The target was gp18, a DNA replication protein from Enterobacteriaceae. The sequence used may represent a single domain of it.

Target sequence: MRNLTPRQKGTNPRARQTNPRSTVPAFDRERFKETWNCKAKRLGMPTIRSITTSTENGIKRLWSSYLKQCKELGKEPRDIDSILNGYIEHGYQPTQWALGGNPEGKVYGIDTALTQKKIDEILGAGS

The binder was a nanobody, with the starting sequence: QVQLVESGGGLVQAGDSLRVSCAGSGFNFIYRDFGWFRQAPGKEREFVASISTEGSTTYADSVRGRFTISRDNAESMMYLQMNSLKPEDTAVYYCAAAIIYLKELTEADDFDYWGQGTQVTVSS

Here is the predicted structure of the unmutated complex.
Amino acid sequence: MRNLTPRQKGTNPRARQTNPRSTVPAFDRERFKETWNCKAKRLGMPTIRSITTSTENGIKRLWSSYLKQCKELGKEPRDIDSILNGYIEHGYQPTQWALGGNPEGKVYGIDTALTQKKIDEILGAGS
Amino acid sequence: QVQLVESGGGLVQAGDSLRVSCAGSGFNFIYRDFGWFRQAPGKEREFVASISTEGSTTYADSVRGRFTISRDNAESMMYLQMNSLKPEDTAVYYCAAAIIYLKELTEADDFDYWGQGTQVTVSS
């Protein structure tokens, strides 16, 4: 029995092709910040004022990992805004440790959510 | 390799209950939204129910109050409990998973992985 893959609707343009130097497609930077900050306020995590170089590198890791999974599945990638905001809103679930349940009581922020280890855990690449 | 495998289908009488199951492997189960869809012969596949990573559920109007979707993250299982079955519930039932998605997943295009399906037949 083959997997039943729904036919892709033709109403959305396909995602912009990334170049070989790991450039990500343009995305709504203000929406991304709002998505993180809304979740951060709800859970007591640090908000961000801007997308720093460290966070940019995390976004590149996330997008690259997603594209690799799409290639393995033979699926067209979804738009980058859906993936980035979905990852933050629905994928990342901070551990008790990350929320201050560690010996130092430290609460970790967006860069912890965007580590390659966490991305691999969430997107389904096994450890 | 990601796999979703349905089981528990069969032939039942109208008014009976049946539970179908979906076993997930090759991915971290806790990070997926899941759904059930069904397809009767000659019809388009239709949404039945979905469950988010946080456990929030959504149901098609035709099954609300009769069907219950649930998940067991420890066993990597998703379930659909179907009570008060009717002949019009006869279909192949498919489980599906989304890599990363919005909370209210009701369209087939919202899902990235699909099982092969299990037949449920409800006789009069």
């Amino acid at each position: 029995m083959r997997n039943l893959t729904p036919r892709q609707k033709g109403t959305n343009p396909r995602a912009r092709q990334t170049n070989p130097r790991s450039t990500v497609p343009a995305f709504d930077r203000e929406r991304f910040k709002e998505t993180w900050n809304c979740k951060a306020k709800r859970l007591g995590m640090p908000t961000i004022r801007s997308i720093t170089t460290s966070t940019e590198n995390g976004i590149k890791r996330l997008w690259s990992s997603y594209l690799k999974q799409c290639k393995e599945l033979g699926k067209e990638p979804r738009d980058i805004d859906s993936i980035l905001n979905g990852y933050i809103e629905h994928g990342y679930q901070p551990t008790q440790w990350a929320l201050g349940g560690n010996p130092e009581g430290k609460v970790y922020g967006i860069d912890t959510a965007l580590t390659q280890k966490k991305i691999d855990e969430i997107l389904g690449a096994g450890s | 390799q990601v796999q979703l495998v349905e089981s528990g289908g069969g032939l039942v009488q109208a008014g009976d209950s049946l539970r179908v199951s979906c076993a997930g492997s090759g991915f971290n189960f806790i990070y997926r939204d899941f759904g059930w869809f069904r397809q009767a012969p000659g019809k388009e596949r239709e949404f039945v129910a979905s469950i988010s990573t946080e456990g929030s559920t959504t149901y098609a109007d035709s099954v609300r109050g009769r069907f219950t979707i649930s998940r067991d993250n420890a066993e990597s299982m998703m379930y659909l409990q179907m009570n008060s079955l009717k002949p019009e519930d006869t279909a192949v039932y498919y489980c599906a998973a989304a890599i990363i998605y919005l909370k209210e997943l009701t369209e087939a295009d919202d899902f990235d992985y699909w099982g092969q399906g299990t037949q449920v037949t409800v006789s009069s």

The site was largely helical, taking in target residues from Gln69 to Tyr87 and a stretch near the C-terminus, Glu121 to Leu123. The nanobody's CDR1 loop lay against the C-terminal stretch, while CDR3 reached both regions. Residues are numbered sequentially along each chain, not by an antibody convention. All structures and effects on binding came from computational prediction, not from measurement.

Each round began from the best design so far, called the reference.

## Round 1: Position 27

Mutating phenylalanine 27 to leucine, in CDR1, left predicted binding essentially unchanged. The phenylalanine had only grazed target Gly124, and the leucine was similarly peripheral, beside target Ala125. There was apparently little contact to lose, and the starting design remained the reference.

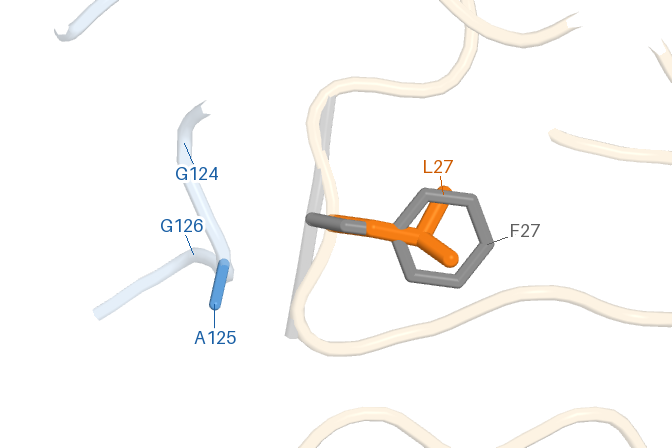
Phenylalanine 27 to leucine near target Gly124 and Ala125, with the old side chain in gray, the new one in orange and target residues in blue. Only one of the repeated predictions is pictured each time, with dashes for its possible hydrogen bonds; the description keeps to bonds found in a majority of the models.

## Round 2: Position 100

Isoleucine 100 to tyrosine, in CDR3, was predicted to impair binding and was not kept. The isoleucine had rested against target Gly86, Tyr87 and Leu123. The larger, more polar tyrosine may have fitted this patch poorly, but the variant could not be placed reliably enough to tell.

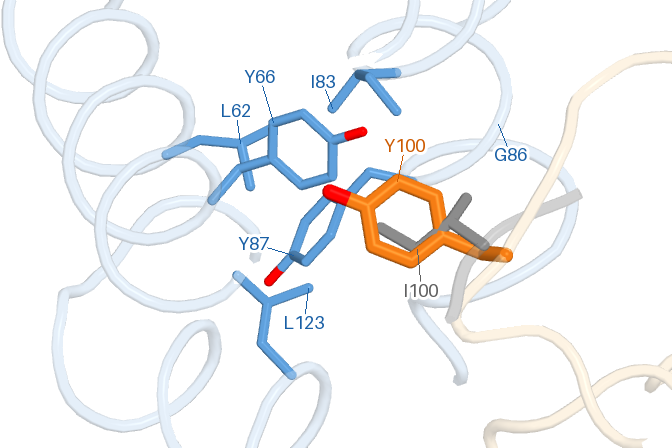
Isoleucine 100 to tyrosine among target Tyr66, Ile83, Gly86, Tyr87 and Leu123.

## Round 3: Positions 99, 100 and 101

Three CDR3 mutations were combined: isoleucine 99 to leucine, isoleucine 100 to proline and tyrosine 101 to phenylalanine. The variant was predicted to bind more tightly and became the reference.

Residue 99 exchanged its contact with target Gln69 for one with Leu123. Pro100 gave up the isoleucine's packing and only skimmed the surface. Whereas Tyr101 had brushed target His90, Phe101 settled against target Tyr66, Ile83, Gly86, Tyr87 and Leu123. Binder Asp112 also gained contact with target Leu73. A ring without a hydroxyl plausibly suited the largely hydrophobic patch, although no single mutation could be credited.

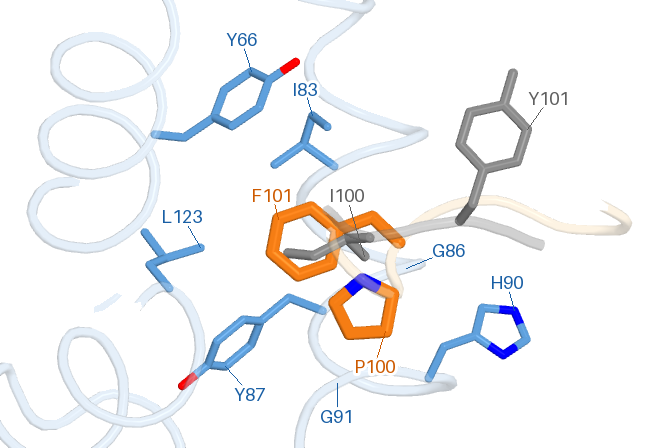
Tyrosine 101 to phenylalanine and isoleucine 100 to proline, with target Tyr66, Ile83, Tyr87, His90 and Leu123.

## Round 4: Positions 30, 32 and 33

Isoleucine 30 to arginine, arginine 32 to glutamine and aspartate 33 to serine, all in CDR1, were together disfavored by the calculation and discarded. Binder Arg30 gained a hydrogen bond to target Gln93, as did binder Glu54 to target His90, while residue 33 had no consistent contact in either form. However, Gln32 lost the arginine's hydrogen bonds to the backbone of target Ile122 and Leu123. That loss may have outweighed the gains.

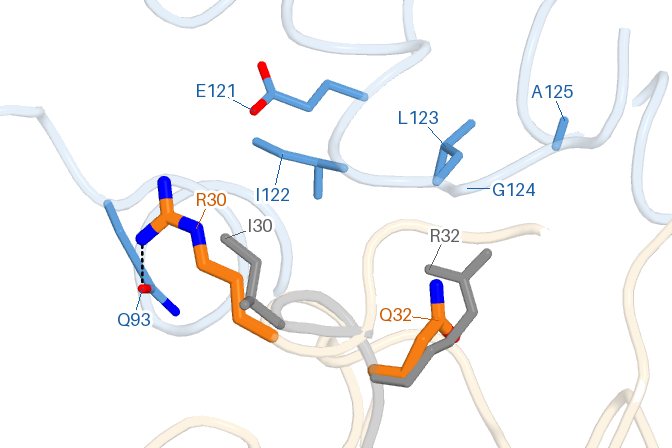
Arginine 32 to glutamine and isoleucine 30 to arginine, with target Gln93, Ile122 and Leu123.

## Round 5: Position 53

With threonine 53 mutated to proline, in CDR2, the nanobody was predicted to bind much more weakly, so the reference stood. Both residues made only glancing contact with target His90 and Gln93. The differences lay in CDR3, where Leu102 gained contact with target Ser82 but Phe101 lost its packing against target Tyr87 and Leu123. Proline restricts the backbone and lacks an amide hydrogen, so it may have disturbed the neighboring loop indirectly.

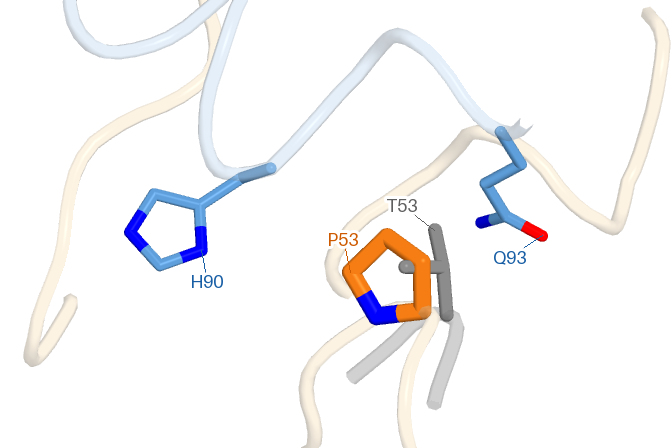
Threonine 53 to proline beside target His90 and Gln93.

## Round 6: Position 31

Tyrosine 31 to arginine, in CDR1, was predicted to impair binding severely and was rejected. The tyrosine had lain against target Gln93, Glu121 and Ile122. No dependable arrangement emerged for the variant, but a flexible, charged side chain was probably a poor substitute for the ring's broad packing surface.

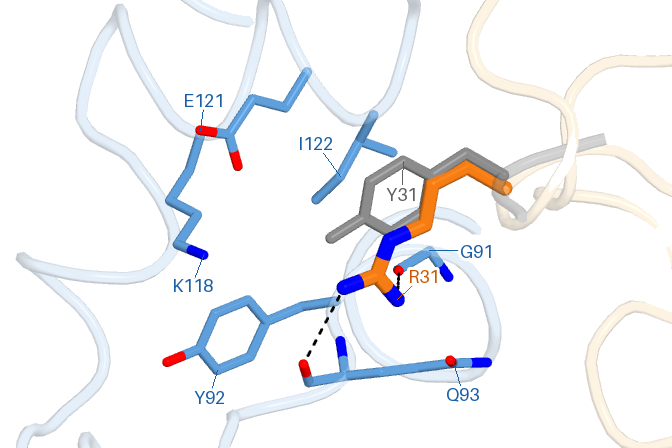
Tyrosine 31 to arginine among target Gln93, Lys118, Glu121 and Ile122.

## Round 7: Position 102

Leucine 102 to phenylalanine, in CDR3, was favored by the calculation and carried forward. The leucine had packed against target Arg78 alone, whereas the phenylalanine also reached Ser82 and Ile83. Nearby, binder Leu99 gained contact with target Tyr66, and binder Phe101 with target Gly91 and Ile122. The larger, flatter side chain seemed both to cover more surface and to help seat its neighbors.

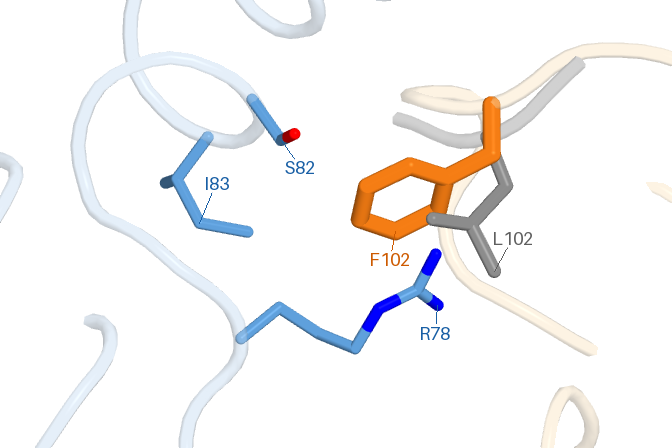
Leucine 102 to phenylalanine with target Arg78, Ser82 and Ile83.

## Round 8: Positions 32, 100 and 103

Arginine 32 to lysine in CDR1 was combined with proline 100 to valine and lysine 103 to serine in CDR3. The calculation strongly disfavored the set, and the reference was retained.

Lys32 bonded to the backbone of target Ile122 but not Leu123, and Ser103 lost the lysine's packing against target His90. Unlike the proline, Val100 pressed against target Tyr66, Arg78 and Ile83, while binder Phe101 lost Ile83. This suggested a shift in CDR3 that new hydrogen bonds from CDR2 to target His90 did not offset, but the round did not separate the three effects.

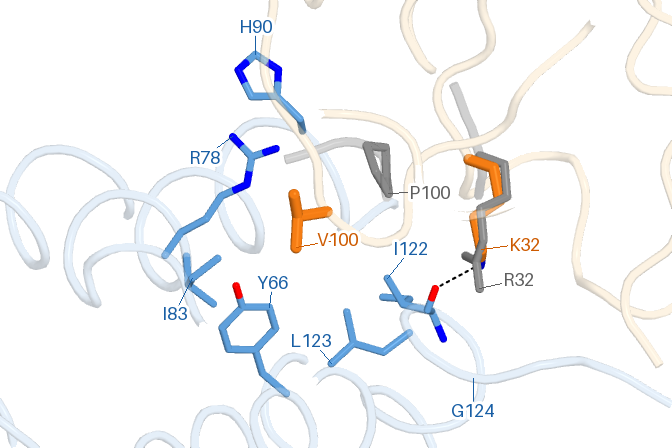
Arginine 32 to lysine and proline 100 to valine, with target Tyr66, Arg78, Ile83, Ile122 and Leu123.

## Round 9: Positions 32, 54 and 112

Arginine 32 to aspartate, glutamate 54 to glutamine and aspartate 112 to lysine altered one residue in each CDR. The variant was predicted to bind far more weakly and was dropped. In the reference, Arg32 bonded to the target backbone, Glu54 grazed target His90, and Asp112 lay against target Leu73 and formed a salt bridge with Lys75. Either charge reversal could have broken its polar contacts, but the variant's placement was too uncertain to show this.

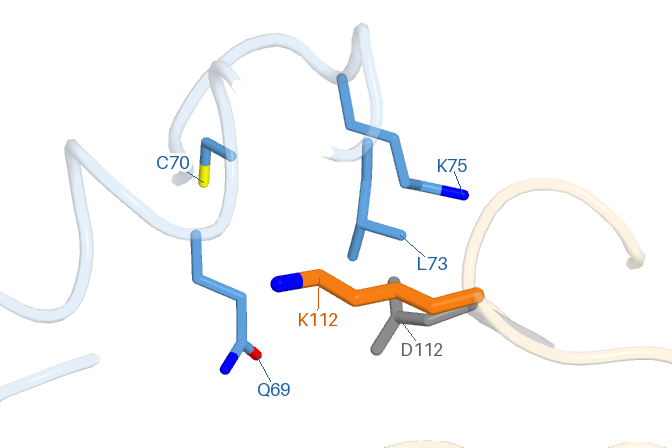
Aspartate 112 to lysine, with the variant superimposed on the earlier design's pose, near target Leu73 and Lys75.

## Round 10: Position 26

Glycine 26 to tyrosine, in CDR1, made no appreciable difference to predicted binding and was not adopted. A main-chain hydrogen bond with target Gly126 gave way to light contact with Ala125 and Gly126. As in round 1, the very end of the target seemed to matter little.

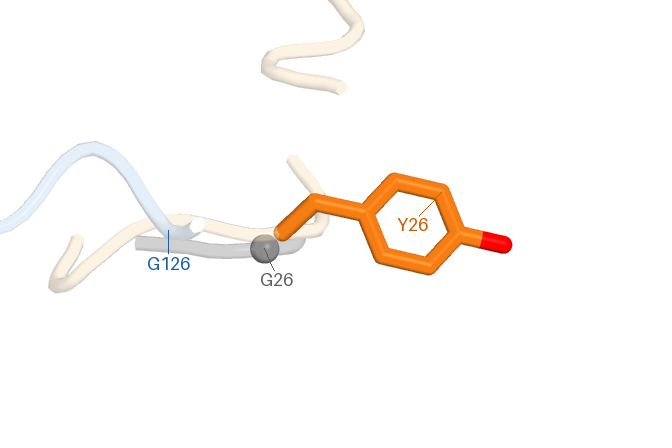
Glycine 26 to tyrosine beside target Gly126.

## Round 11: Serine at position 101

Phenylalanine 101 to serine was predicted to impair binding greatly, and the reference stayed. The ring had contacted target Ile83, Gly86, Tyr87, Gly91, Ile122 and Leu123, whereas the serine hydrogen-bonded to target Arg78. Binder Phe102 and Lys103 also lost packing, against target Arg78 and His90 respectively, and the salt bridge to target Lys75 broke. Despite some new contacts elsewhere, CDR3 appeared to have lost its hydrophobic anchor.

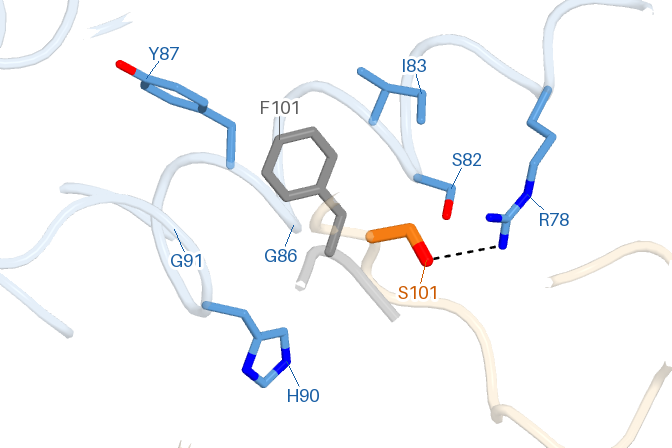
Phenylalanine 101 to serine with target Arg78, Ile83, Gly86 and Tyr87.

## Round 12: Threonine at position 101

Phenylalanine 101 to threonine was also strongly disfavored by the calculation and set aside. The threonine lay against target Arg78 instead of the hydrophobic patch. Binder Glu54 and Pro100 gained contacts with target His90, but binder Phe102 and Lys103 lost the same packing as in round 11. One more methyl group than serine was apparently no replacement for a ring.

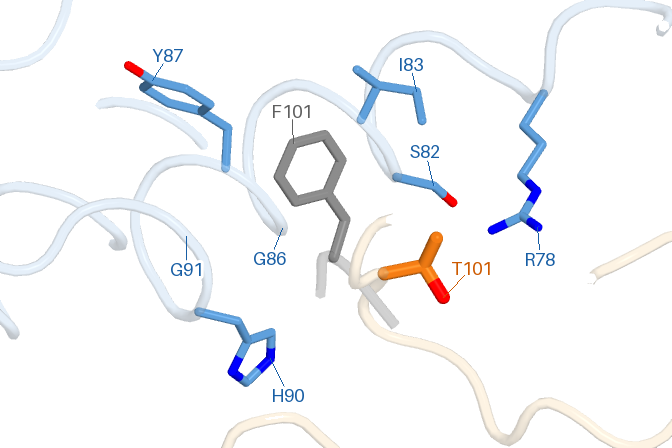
Phenylalanine 101 to threonine with target Arg78, Ile83, Tyr87 and His90.

## Round 13: Positions 32, 109 and 113

A variant carrying arginine 32 to glutamine, aspartate 109 to serine and tyrosine 113 to isoleucine was predicted to bind more weakly and was not kept. Gln32 again lacked the hydrogen bonds to the target backbone. In CDR3, residue 109 lost its backbone hydrogen bond to target Lys75, and Ile113 did not reproduce the tyrosine's packing against target Leu73. Any of these losses could have contributed.

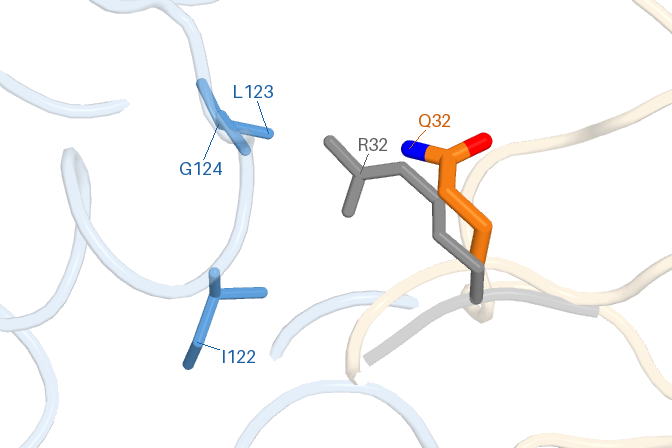
Arginine 32 to glutamine beside target Ile122, Leu123 and Gly124.

## Round 14: Position 32

Arginine 32 to lysine, made alone, was predicted to improve binding and gave a new reference. The lysine kept the hydrogen bond to the backbone of target Leu123 but lost that to Ile122, so the contacts did not explain the gain. Both side chains are positively charged, which generally suits the exposed carbonyls at the end of a helix. The result implied that the penalty in round 8 involved one or both of the CDR3 mutations.

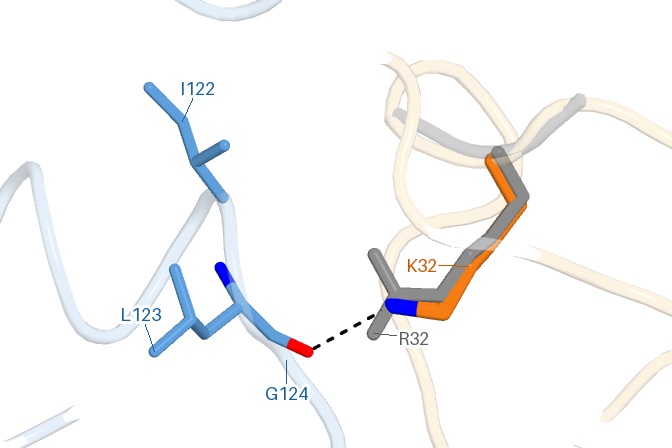
Arginine 32 to lysine beside target Ile122, Leu123 and Gly124.

## Round 15: Positions 30, 56 and 102

Isoleucine 30 to glutamine, serine 56 to aspartate and phenylalanine 102 to leucine were jointly predicted to impair binding, leaving the reference unchanged. Residue 30 lost a backbone hydrogen bond to target Gln93, while residue 56, in CDR2, had no persistent contact before or after. Leu102 kept its contact with target Arg78 but no longer reached Ser82 or Ile83. Positions 30 and 102 were thus both plausible causes.

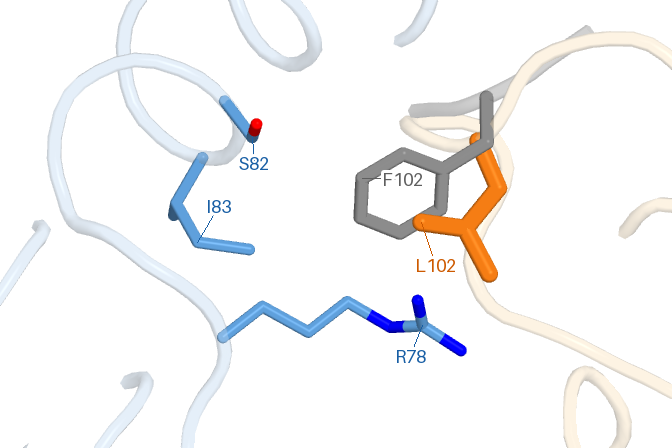
Phenylalanine 102 to leucine with target Arg78, Ser82 and Ile83.

## Round 16: Position 101 revisited

Phenylalanine 101 to threonine, now alongside Lys32, was again predicted to weaken binding greatly and was rejected. The threonine merely brushed target Ser82, Ile83 and Gly86, and binder Phe102 lost its packing against the first two. Binder Lys32, Thr53 and Glu54 gained hydrogen bonds, but these apparently could not make up for the lost aromatic packing.

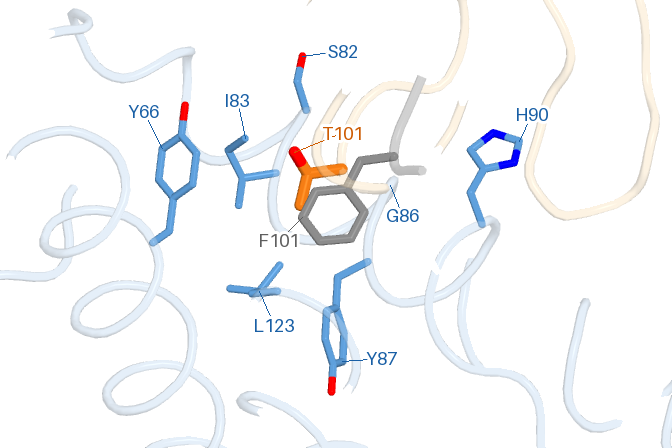
Phenylalanine 101 to threonine among target Ser82, Ile83, Gly86, Tyr87 and Leu123.

## Round 17: Position 102 revisited

Phenylalanine 102 to leucine, on its own, was disfavored by the calculation, and the phenylalanine was retained. Packing again shrank from target Arg78, Ser82 and Ile83 to Arg78 alone, although binder Leu99 gained contact with target Gln69. This mirrored round 7 and suggested that the same mutation contributed to the outcome of round 15.

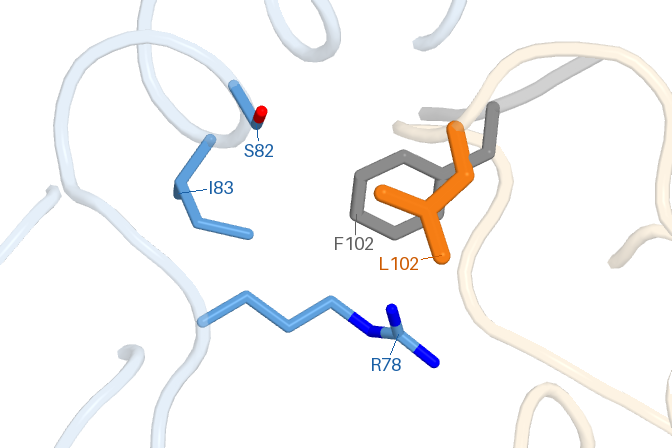
Phenylalanine 102 to leucine beside target Arg78, Ser82 and Ile83.

## The resulting design

The best design was the reference established in round 14, which was predicted to bind much more tightly than the starting nanobody. It carried arginine 32 to lysine, isoleucine 99 to leucine, isoleucine 100 to proline, tyrosine 101 to phenylalanine and leucine 102 to phenylalanine.

Final sequence: QVQLVESGGGLVQAGDSLRVSCAGSGFNFIYKDFGWFRQAPGKEREFVASISTEGSTTYADSVRGRFTISRDNAESMMYLQMNSLKPEDTAVYYCAAALPFFKELTEADDFDYWGQGTQVTVSS

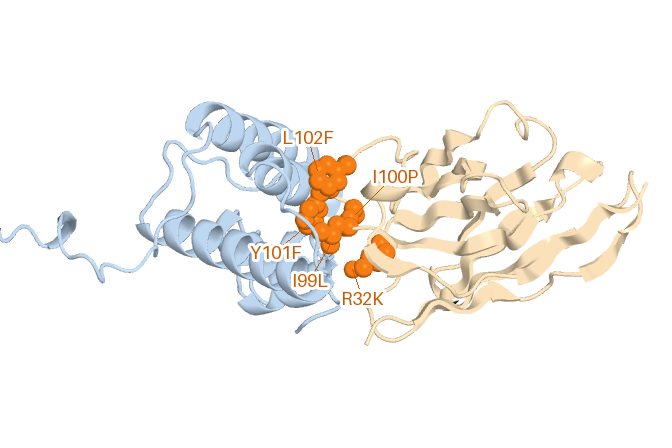
The final complex, with the target in pale blue, the nanobody in pale orange and side chains that differ from the start as orange spheres.

The predictions favored an interface built on two adjacent rings in CDR3: Phe101 on the hydrophobic patch around target Ile83, Tyr87, Ile122 and Leu123, and Phe102 across target Arg78, Ser82 and Ile83. Binder Leu99 and Pro100 accompanied this arrangement, though neither was tested alone. In CDR1, the predictions favored tyrosine over arginine at position 31, and a positive hydrogen-bond donor at position 32, with lysine preferred to arginine. Binder Lys103 against target His90, and binder Asp109, Asp112 and Tyr113 around target Leu73 and Lys75, seemed worth preserving, although they were changed only in combinations.

The changes to avoid, by these predictions, were small polar residues at position 101, leucine at 102, proline at 53 and, in the starting loop, tyrosine at 100. Every combination that removed the positive charge at position 32 was also disfavored. Added hydrogen bonds at the edge of the site never rescued a variant that had lost its central aromatic packing.